Target, an acyl carrier protein from Streptomyces (possibly one domain of a longer chain): MSADMFTIDILRRILLEGAGADDEAAITGDISQMSFEELGYDSLAALETGARIGREYGLELEDSTILDTDTLGELVTSVNQQIQALRTV
Starting binder, a 66-residue minibinder: PSEEVREEIRSMIEEIIRVKREDGGPVTERRIRKEREFRDYLSRRMKAGEVKASEALEIRDEVLAN

In silico complex, binder last:
């Protein structure tokens, strides 16, 4: 199976397409060390982003995964771990 | 979700909206605290299977539609 990994650039695209960003300029730069909170996303906007990721990758992301990560880089790592776990089954 | 969980979520969303209105433009320590309380509440209820993300998003849409 292709290793089409989830990336920070893909996450940036999803954020730009969705609602909730206070400042589009803030998300065009390096966001890997930023949190949803620092980008101006509330908890529900973050959950909506997570639902979008799950749909695009065929994943059943746990809702708490989105809320428990600190940075967007951590979120990317967590999503990729779940993608790889699905491939070992 | 139970009516209790639904009402608590609605109340927290309304409180955050109220805080934002009262504080005006800048993000305050009070707003950050209320946002974090809501995040912690949602995380606990979702881990317990008592609410789904889709249900919480519906409640937000209902509050904002008023």
């Amino acid at each position: 199976m292709s290793a089409d990994m989830f990336t920070i650039d893909i996450l940036r695209r999803i954020l730009l397409e969705g609602a909730g960003a206070d400042d589009e300029a803030a998300i065009t730069g390096d966001i890997s060390q930023m949190s949803f909170e620092e980008l101006g996303y509330d908890s529900l906007a973050a959950l909506e982003t997570g639902a979008r990721i799950g749909r695009e990758y065929g994943l059943e992301l746990e809702d708490s995964t989105i809320l428990d990560t600190d940075t967007l880089g951590e979120l990317v790592t967590s999503v990729n771990q779940q993608i790889q776990a699905l491939r070992t089954v | 979700p139970s009516e209790e969980v639904r009402e608590e979520i609605r109340s927290m969303i309304e409180e955050i909206i109220r805080v934002k209105r009262e504080d005006g433009g800048p993000v305050t320590e009070r707003r950050i605290r209320k946002e974090r309380e809501f995040r912690d509440y949602l995380s606990r209820r979702m881990k317990a299977g008592e609410v789904k993300a889709s249900e919480a998003l519906e409640i937000r849409d209902e509050v904002l539609a008023n």

Everything here, structures and outcomes alike, is computed; no assay has tested any of these designs.

The binder sits on a patch of the target that mixes grease with acid. L44, L47 and L67 of the target offer hydrophobic surface, while E37, E38, D42, E48 and D63 surround it with negative charge. A short loop, G40 to D42, leads into S43, the serine that carries the phosphopantetheine arm in acyl carrier proteins. The starting binder meets this patch with three helices. Its I13, F38 and L57 rest against target L44, its R36 pairs with target E37, and its R60 pairs with target E48. Each mutant below is compared with the parent sequence, meaning the best design so far.

What happens when the middle of helix 2 gets greasier, with L42F and S43L? In the parent sequence, binder L42 only grazes target S43, L44, L47 and L67. Binder S43 leans on target L67 and hydrogen-bonds to D68.

Prediction: roughly level with the parent sequence, so neither edit is carried forward. F42 now sits firmly against target L47 and L67, and L43 keeps the L67 contact but not the hydrogen bond to D68. The extra greasy contact and the lost polar one may simply offset each other.

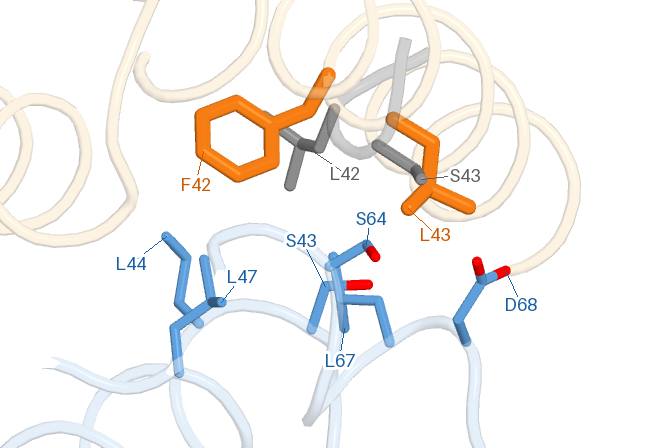
Close-up of L42F and S43L near target S43, L44, L47, S64, L67 and D68, with the old side chains in gray, the new ones in orange and the target's residues in blue. Only one of the repeated predictions is pictured each time, with dashes for its possible hydrogen bonds; the description keeps to bonds found in a majority of the models.

Can helix 2 take a smaller side chain while helix 3 takes a polar one? The edits are F38V and A53N. F38 covers target L44; A53 touches target L47 and D63, and its backbone hydrogen-bonds to D63.

Prediction: this mutant comes out behind, and the parent sequence stays. V38 reaches target S43 but no longer L44, while N53 keeps its packing and loses the backbone hydrogen bond. Valine is probably too short to cover L44, though the pair can't be separated.

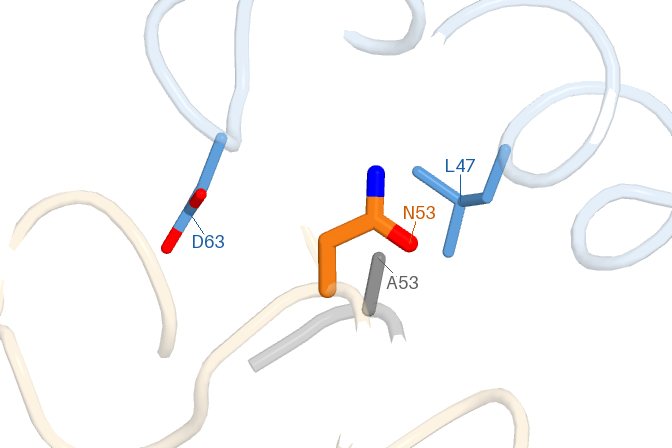
Close-up of A53N near target L47 and D63.

What if two arginines go, through R10A on helix 1 and R31F on helix 2? Neither arginine has a steady contact with the target.

Prediction: computed binding goes up, and both edits join the parent sequence. F31 settles against target E37 and G40, while A10 still touches nothing. K20 also gains a side-chain hydrogen bond to the backbone of G40. The new aromatic contact is the likeliest source of the gain, but R10A was never tried alone.

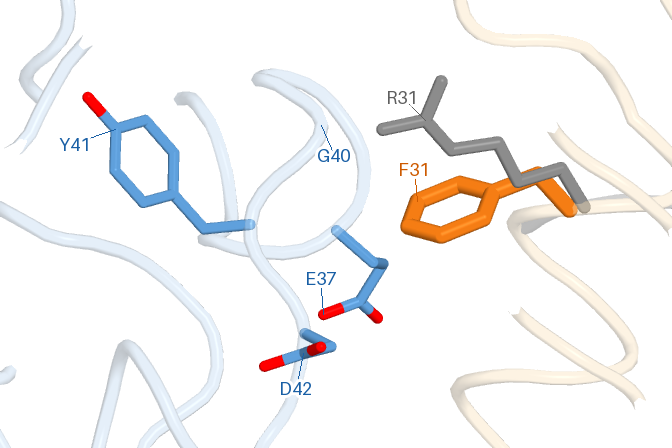
Close-up of R31F near target E37, G40, Y41 and D42, with the old binder laid onto the new pose.

Do two charged residues matter, one on helix 2 and one on helix 3? E35T and R60M test them together. The E35 side chain hydrogen-bonds to both the backbone and side chain of target S43, and also touches E37 and D42. R60 lies on L44 and forms a salt bridge with E48.

Prediction: much weaker binding is expected, and neither edit is kept. T35 holds on to D42, with a backbone hydrogen bond to S43, and M60 keeps only L44. The likely cost is lost polar pairing, at one position or both.

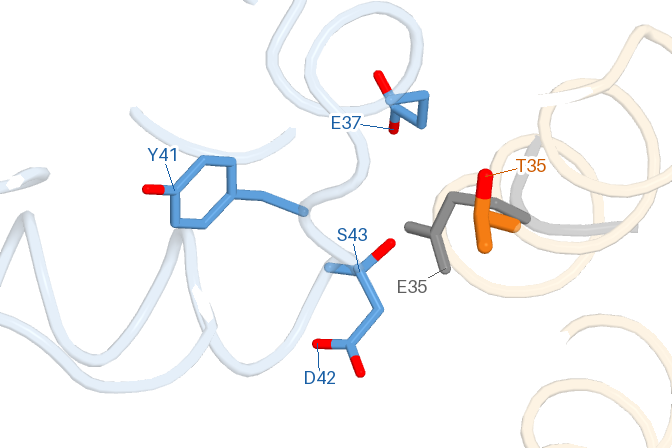
Close-up of E35T near target E37, Y41, D42 and S43.

Is a positive charge enough at position 36, and is one needed at 20? The edits are K20S and R36K. K20 hydrogen-bonds to the backbone of target G40, while R36 packs against target E37 and pairs with its charge.

Prediction: predicted affinity is lower, and the parent sequence is unchanged. Neither S20 nor K36 keeps a steady contact with the target. Serine is short and uncharged, which may explain position 20. Lysine keeps the charge, so charge alone does not seem to secure position 36.

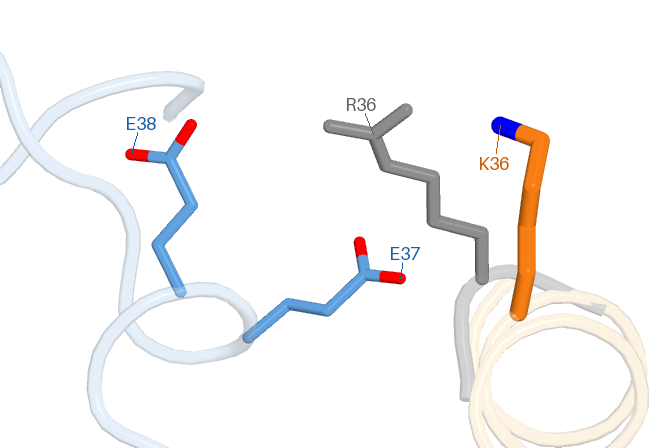
Close-up of R36K near target E37 and E38.

Could bulkier rings serve helix 2 better? This mutant carries E35H and L42W. E35 holds target S43 by hydrogen bonds and touches E37 and D42; L42 rests on target L67.

Prediction: this one falls far behind, and both edits are dropped. The model finds no placement it trusts, so new contacts can't be read. Tryptophan may be too large for position 42, where phenylalanine was tolerated, but losing E35 could matter just as much.

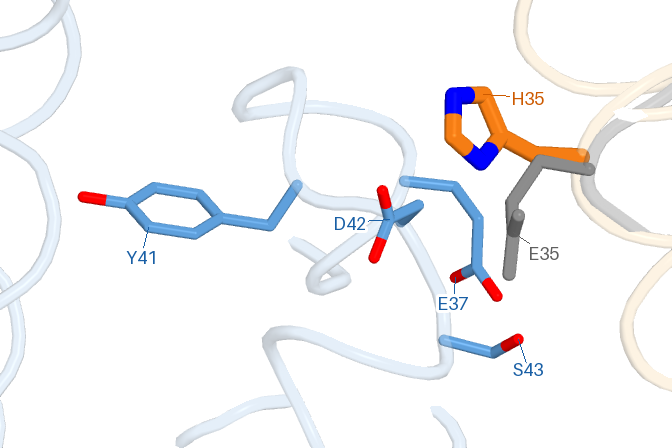
Close-up of E35H near target E37, Y41, D42 and S43.

What do a polar side chain at 31 and an acid at 39 do? The edits are F31Q and R39D. F31 covers target E37 and G40. R39 forms a salt bridge with E37 and packs against L67.

Prediction: the pair is expected to hurt, so the parent sequence remains. Q31 has no steady contact. D39 does find target S43, with side-chain hydrogen bonds to its backbone and side chain, but gives up E37 and L67. Putting a negative charge into an acidic neighborhood is a plausible reason for the loss.

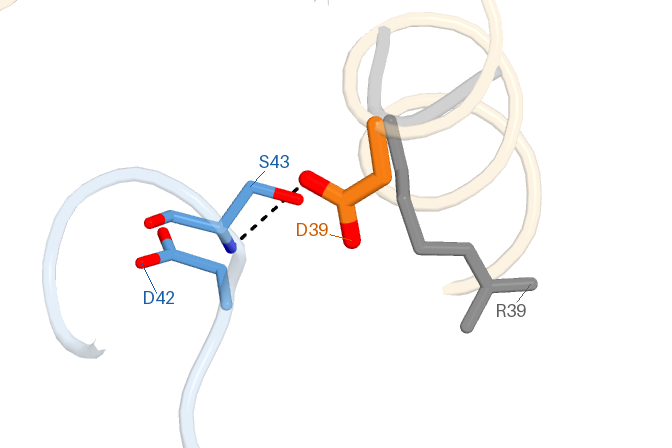
Close-up of R39D near target D42 and S43, with the old binder laid onto the new pose.

Would more grease help at both the loop and helix 2? V27I adds a little bulk to a loop residue that touches target E38. R39F replaces the arginine that pairs with E37 and packs against L67.

Prediction: computed binding goes down sharply, and neither edit is adopted. I27 moves to target L39 and G40, and F39 still covers L67. What disappears is the salt bridge to E37, which may outweigh the greasy contacts.

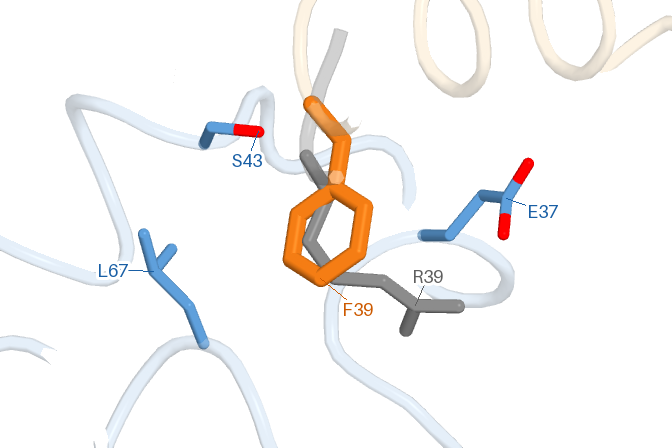
Close-up of R39F near target E37, S43 and L67.

Can gentler swaps work at 31 and 35? F31H keeps a ring but makes it more polar; E35Q keeps nearly the same size but removes the charge. F31 touches target E37 and G40, and E35 bonds with S43 while touching E37 and D42.

Prediction: a weaker binder is expected, and the parent sequence holds. H31 loses its steady contact. Q35 still lies near E37 and D42 but no longer bonds with S43. Histidine's greater polarity may suit this spot poorly, and the lost hydrogen bonds may add to the cost.

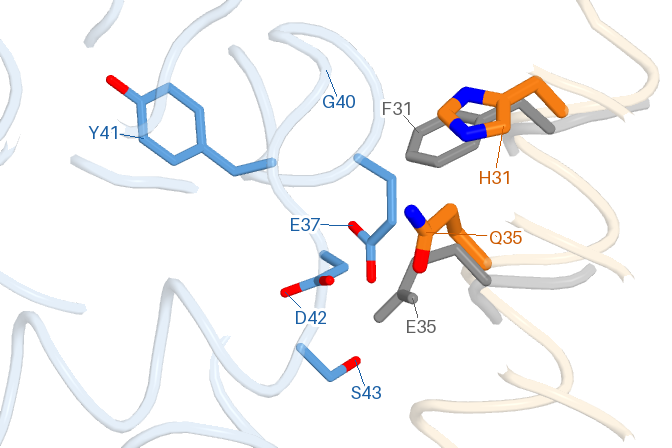
Close-up of F31H and E35Q near target E37, G40, Y41, D42 and S43.

Back in the middle of helix 2, how do an acid and a tiny side chain fare? The edits are L42D and S43A. L42 rests on target L67; binder S43 touches L67 too and hydrogen-bonds to D68.

Prediction: the mutant comes out far behind, and its edits are left out. Its pose is too uncertain for contacts to be read. A charged aspartate is a poor match for greasy L67, which may be the main problem, though S43A also removes a polar group.

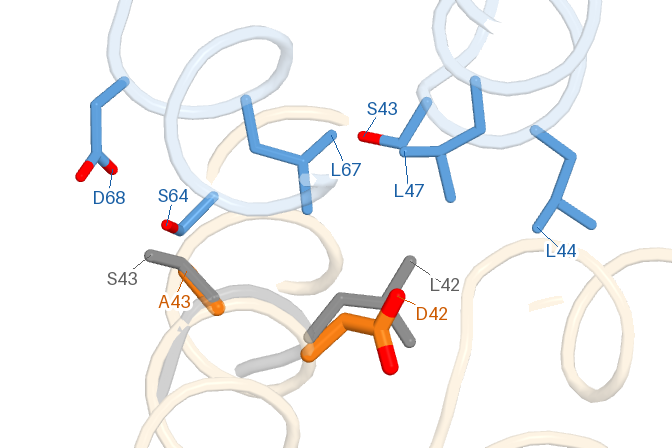
Close-up of L42D and S43A near target S43, L44, L47, S64, L67 and D68, with the variant laid onto the earlier design's pose.

Does leucine suit positions 9 and 38? The edits are I9L and F38L. I9 has no steady target contact, while F38 touches target S43 and L44.

Prediction: the mutant comes out ahead, and both edits enter the parent sequence. L38 keeps S43 and L44, and L9 still touches nothing. I16 and F31 both pick up target D42, while some contacts with E37 and E38 fade. Leucine appears long enough to cover L44, but the contacts don't fully explain the gain.

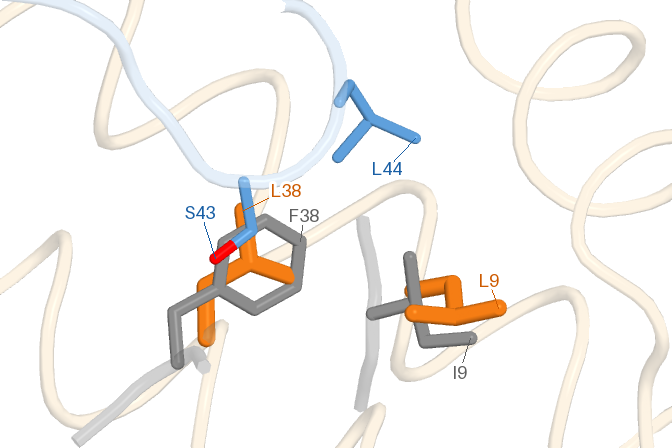
Close-up of F38L and I9L near target S43 and L44.

How much does length matter at 35? E35D keeps the charge on a shorter side chain, and M46L comes with it. E35 hydrogen-bonds to target S43 and touches D42; M46 packs against L47 and D63.

Prediction: predicted affinity is much lower, and neither edit is retained. D35 has no steady contact left, while L46 keeps L47 but not D63. Aspartate is probably too short to do glutamate's job, although M46L may contribute.

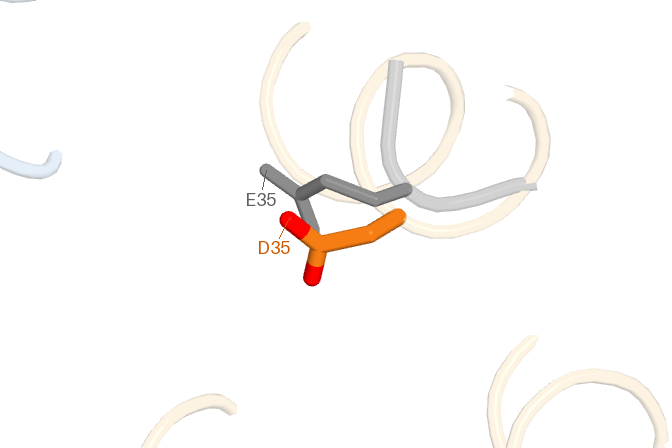
Close-up of E35D, with the old binder laid onto the new pose and no target residue close enough to be drawn.

What if M46L is paired with a change away from the target? Here its partner is I17E on helix 1. I17 has no steady target contact; M46 again covers L47 and D63.

Prediction: a much weaker binder is expected, and the parent sequence stays as it was. No trustworthy pose emerges, so contacts offer no explanation. One possibility is that a charge in place of greasy isoleucine disturbs the binder itself.

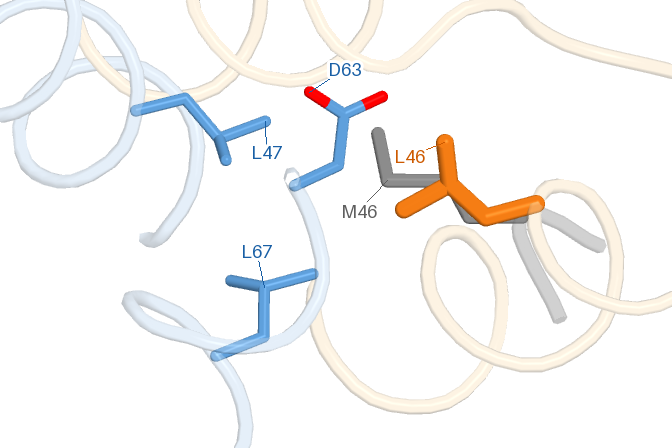
Close-up of M46L near target L47, D63 and L67, with the variant laid onto the earlier design's pose.

Can larger polar side chains add bonds at the edges? V27R and A53H put the idea to the test. V27 only brushes target E37 to G40, while A53 packs against L47 and makes a backbone hydrogen bond to D63.

Prediction: the mutant comes out behind, and both edits are set aside. Yet R27 gains side-chain hydrogen bonds to the backbone of E38 and L39, and H53 bonds to D63 while keeping L47. I16 loses D42 and F31 loses G40, but the contacts alone don't settle why the total falls.

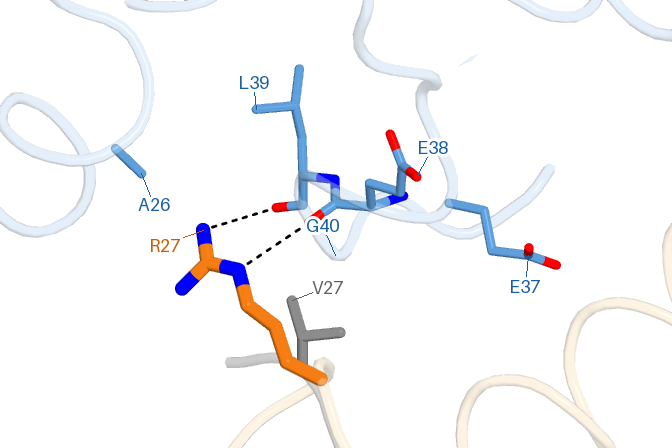
Close-up of V27R near target A26, E37, E38, L39 and G40.

What happens when M46L is joined by K47A? M46 touches target L47 and D63, and K47 forms a salt bridge with D68.

Prediction: the pair is expected to help, and both edits become part of the parent sequence. L46 keeps D63 but not L47, and A47 touches nothing steadily. Meanwhile L42 gains contact with target L44 and L47. That greasy contact may compensate for the lost salt bridge, but neither edit can claim the gain alone.

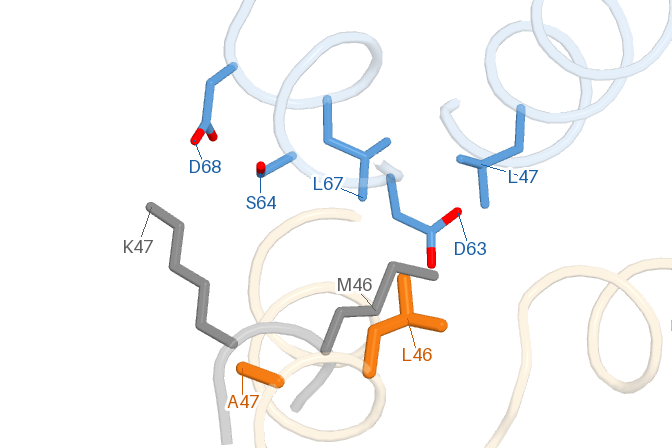
Close-up of M46L and K47A near target L47, D63, S64, L67 and D68.

Can helix 1 carry an acid, and helix 3 a longer side chain? The edits are K20E and A56M. K20 hydrogen-bonds to the backbone of target G40; A56 only brushes L44.

Prediction: computed binding drops steeply, and the parent sequence is kept. E20 makes no steady contact, and M56 adds no more than a light touch on L47. Reversing the charge beside an acidic surface is the likelier cause.

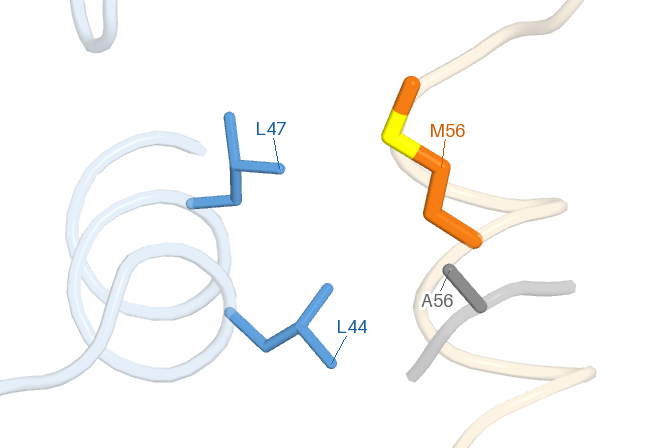
Close-up of A56M near target L44 and L47.

Could positions 31 and 35 trade character, one turning positive and the other greasy? F31R and E35M do just that. F31 covers target G40 and D42, while E35 bonds with S43 and touches D42, despite lying close to like-charged E37.

Prediction: the mutant is expected to be a far weaker binder, and neither edit is taken up. The pose is again too uncertain to read. Methionine cannot replace glutamate's hydrogen bonds, which may account for part of the loss.

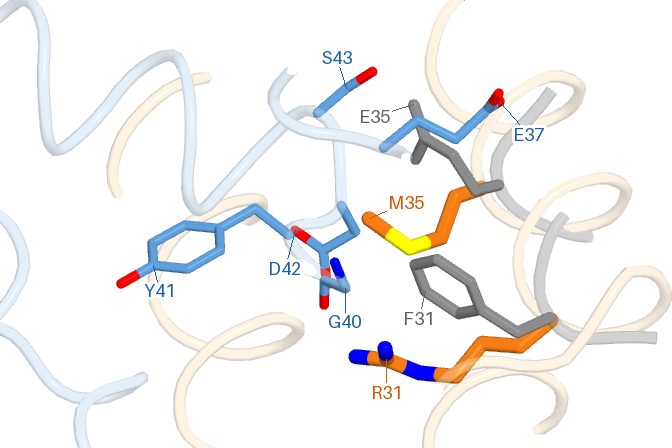
Close-up of F31R and E35M near target E37, G40, Y41, D42 and S43, with the variant laid onto the earlier design's pose.

The best design therefore combines I9L, R10A, R31F, F38L, M46L and K47A, and its predicted binding is far stronger than the starting binder's.

Final binder: PSEEVREELASMIEEIIRVKREDGGPVTERFIRKERELRDYLSRRLAAGEVKASEALEIRDEVLAN

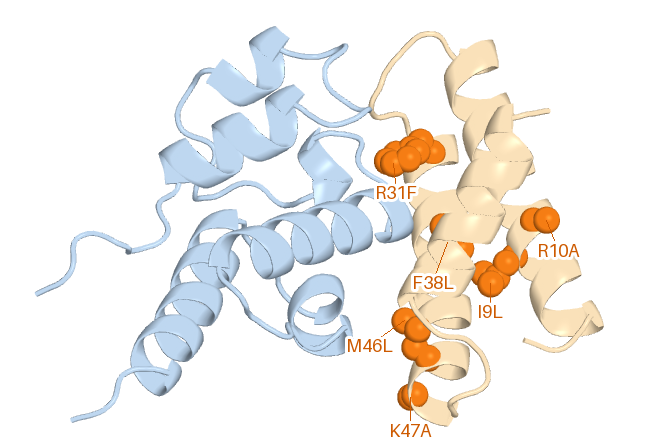
The whole final complex, with the target in pale blue, the binder in pale orange and the side chains that differ from the start shown as orange spheres.

What does this target want from a binder? The predictions favor a greasy center with well-placed polar groups around it. Position 35 gives the most consistent signal: glutamate bonds with target S43, and threonine, histidine, glutamine, aspartate and methionine all lose, though always alongside another edit. Position 31 favors phenylalanine against the G40 to D42 loop, over glutamine, histidine and arginine.

For target L44, leucine at 38 looks suitable and valine too short. Position 42 favors a greasy side chain of moderate size: leucine works and phenylalanine holds level, while the mutants with tryptophan or aspartate fall far behind.

Around that center, the acidic target favors positive side chains at 20, 36, 39 and 60. Arginine at 36 seems to offer more than charge, since lysine loses its contact. Not every positive charge is needed, because K47A belongs to a winning pair. M46L is harder to judge, with two losing partners and one winning one.

The predictions advise against acids at 20 and 39, and against swapping E35 for something merely similar. They also give no support to enlarging V27 or A53, even where new hydrogen bonds form. Most edits were tested in pairs, so these remain leanings to test one at a time.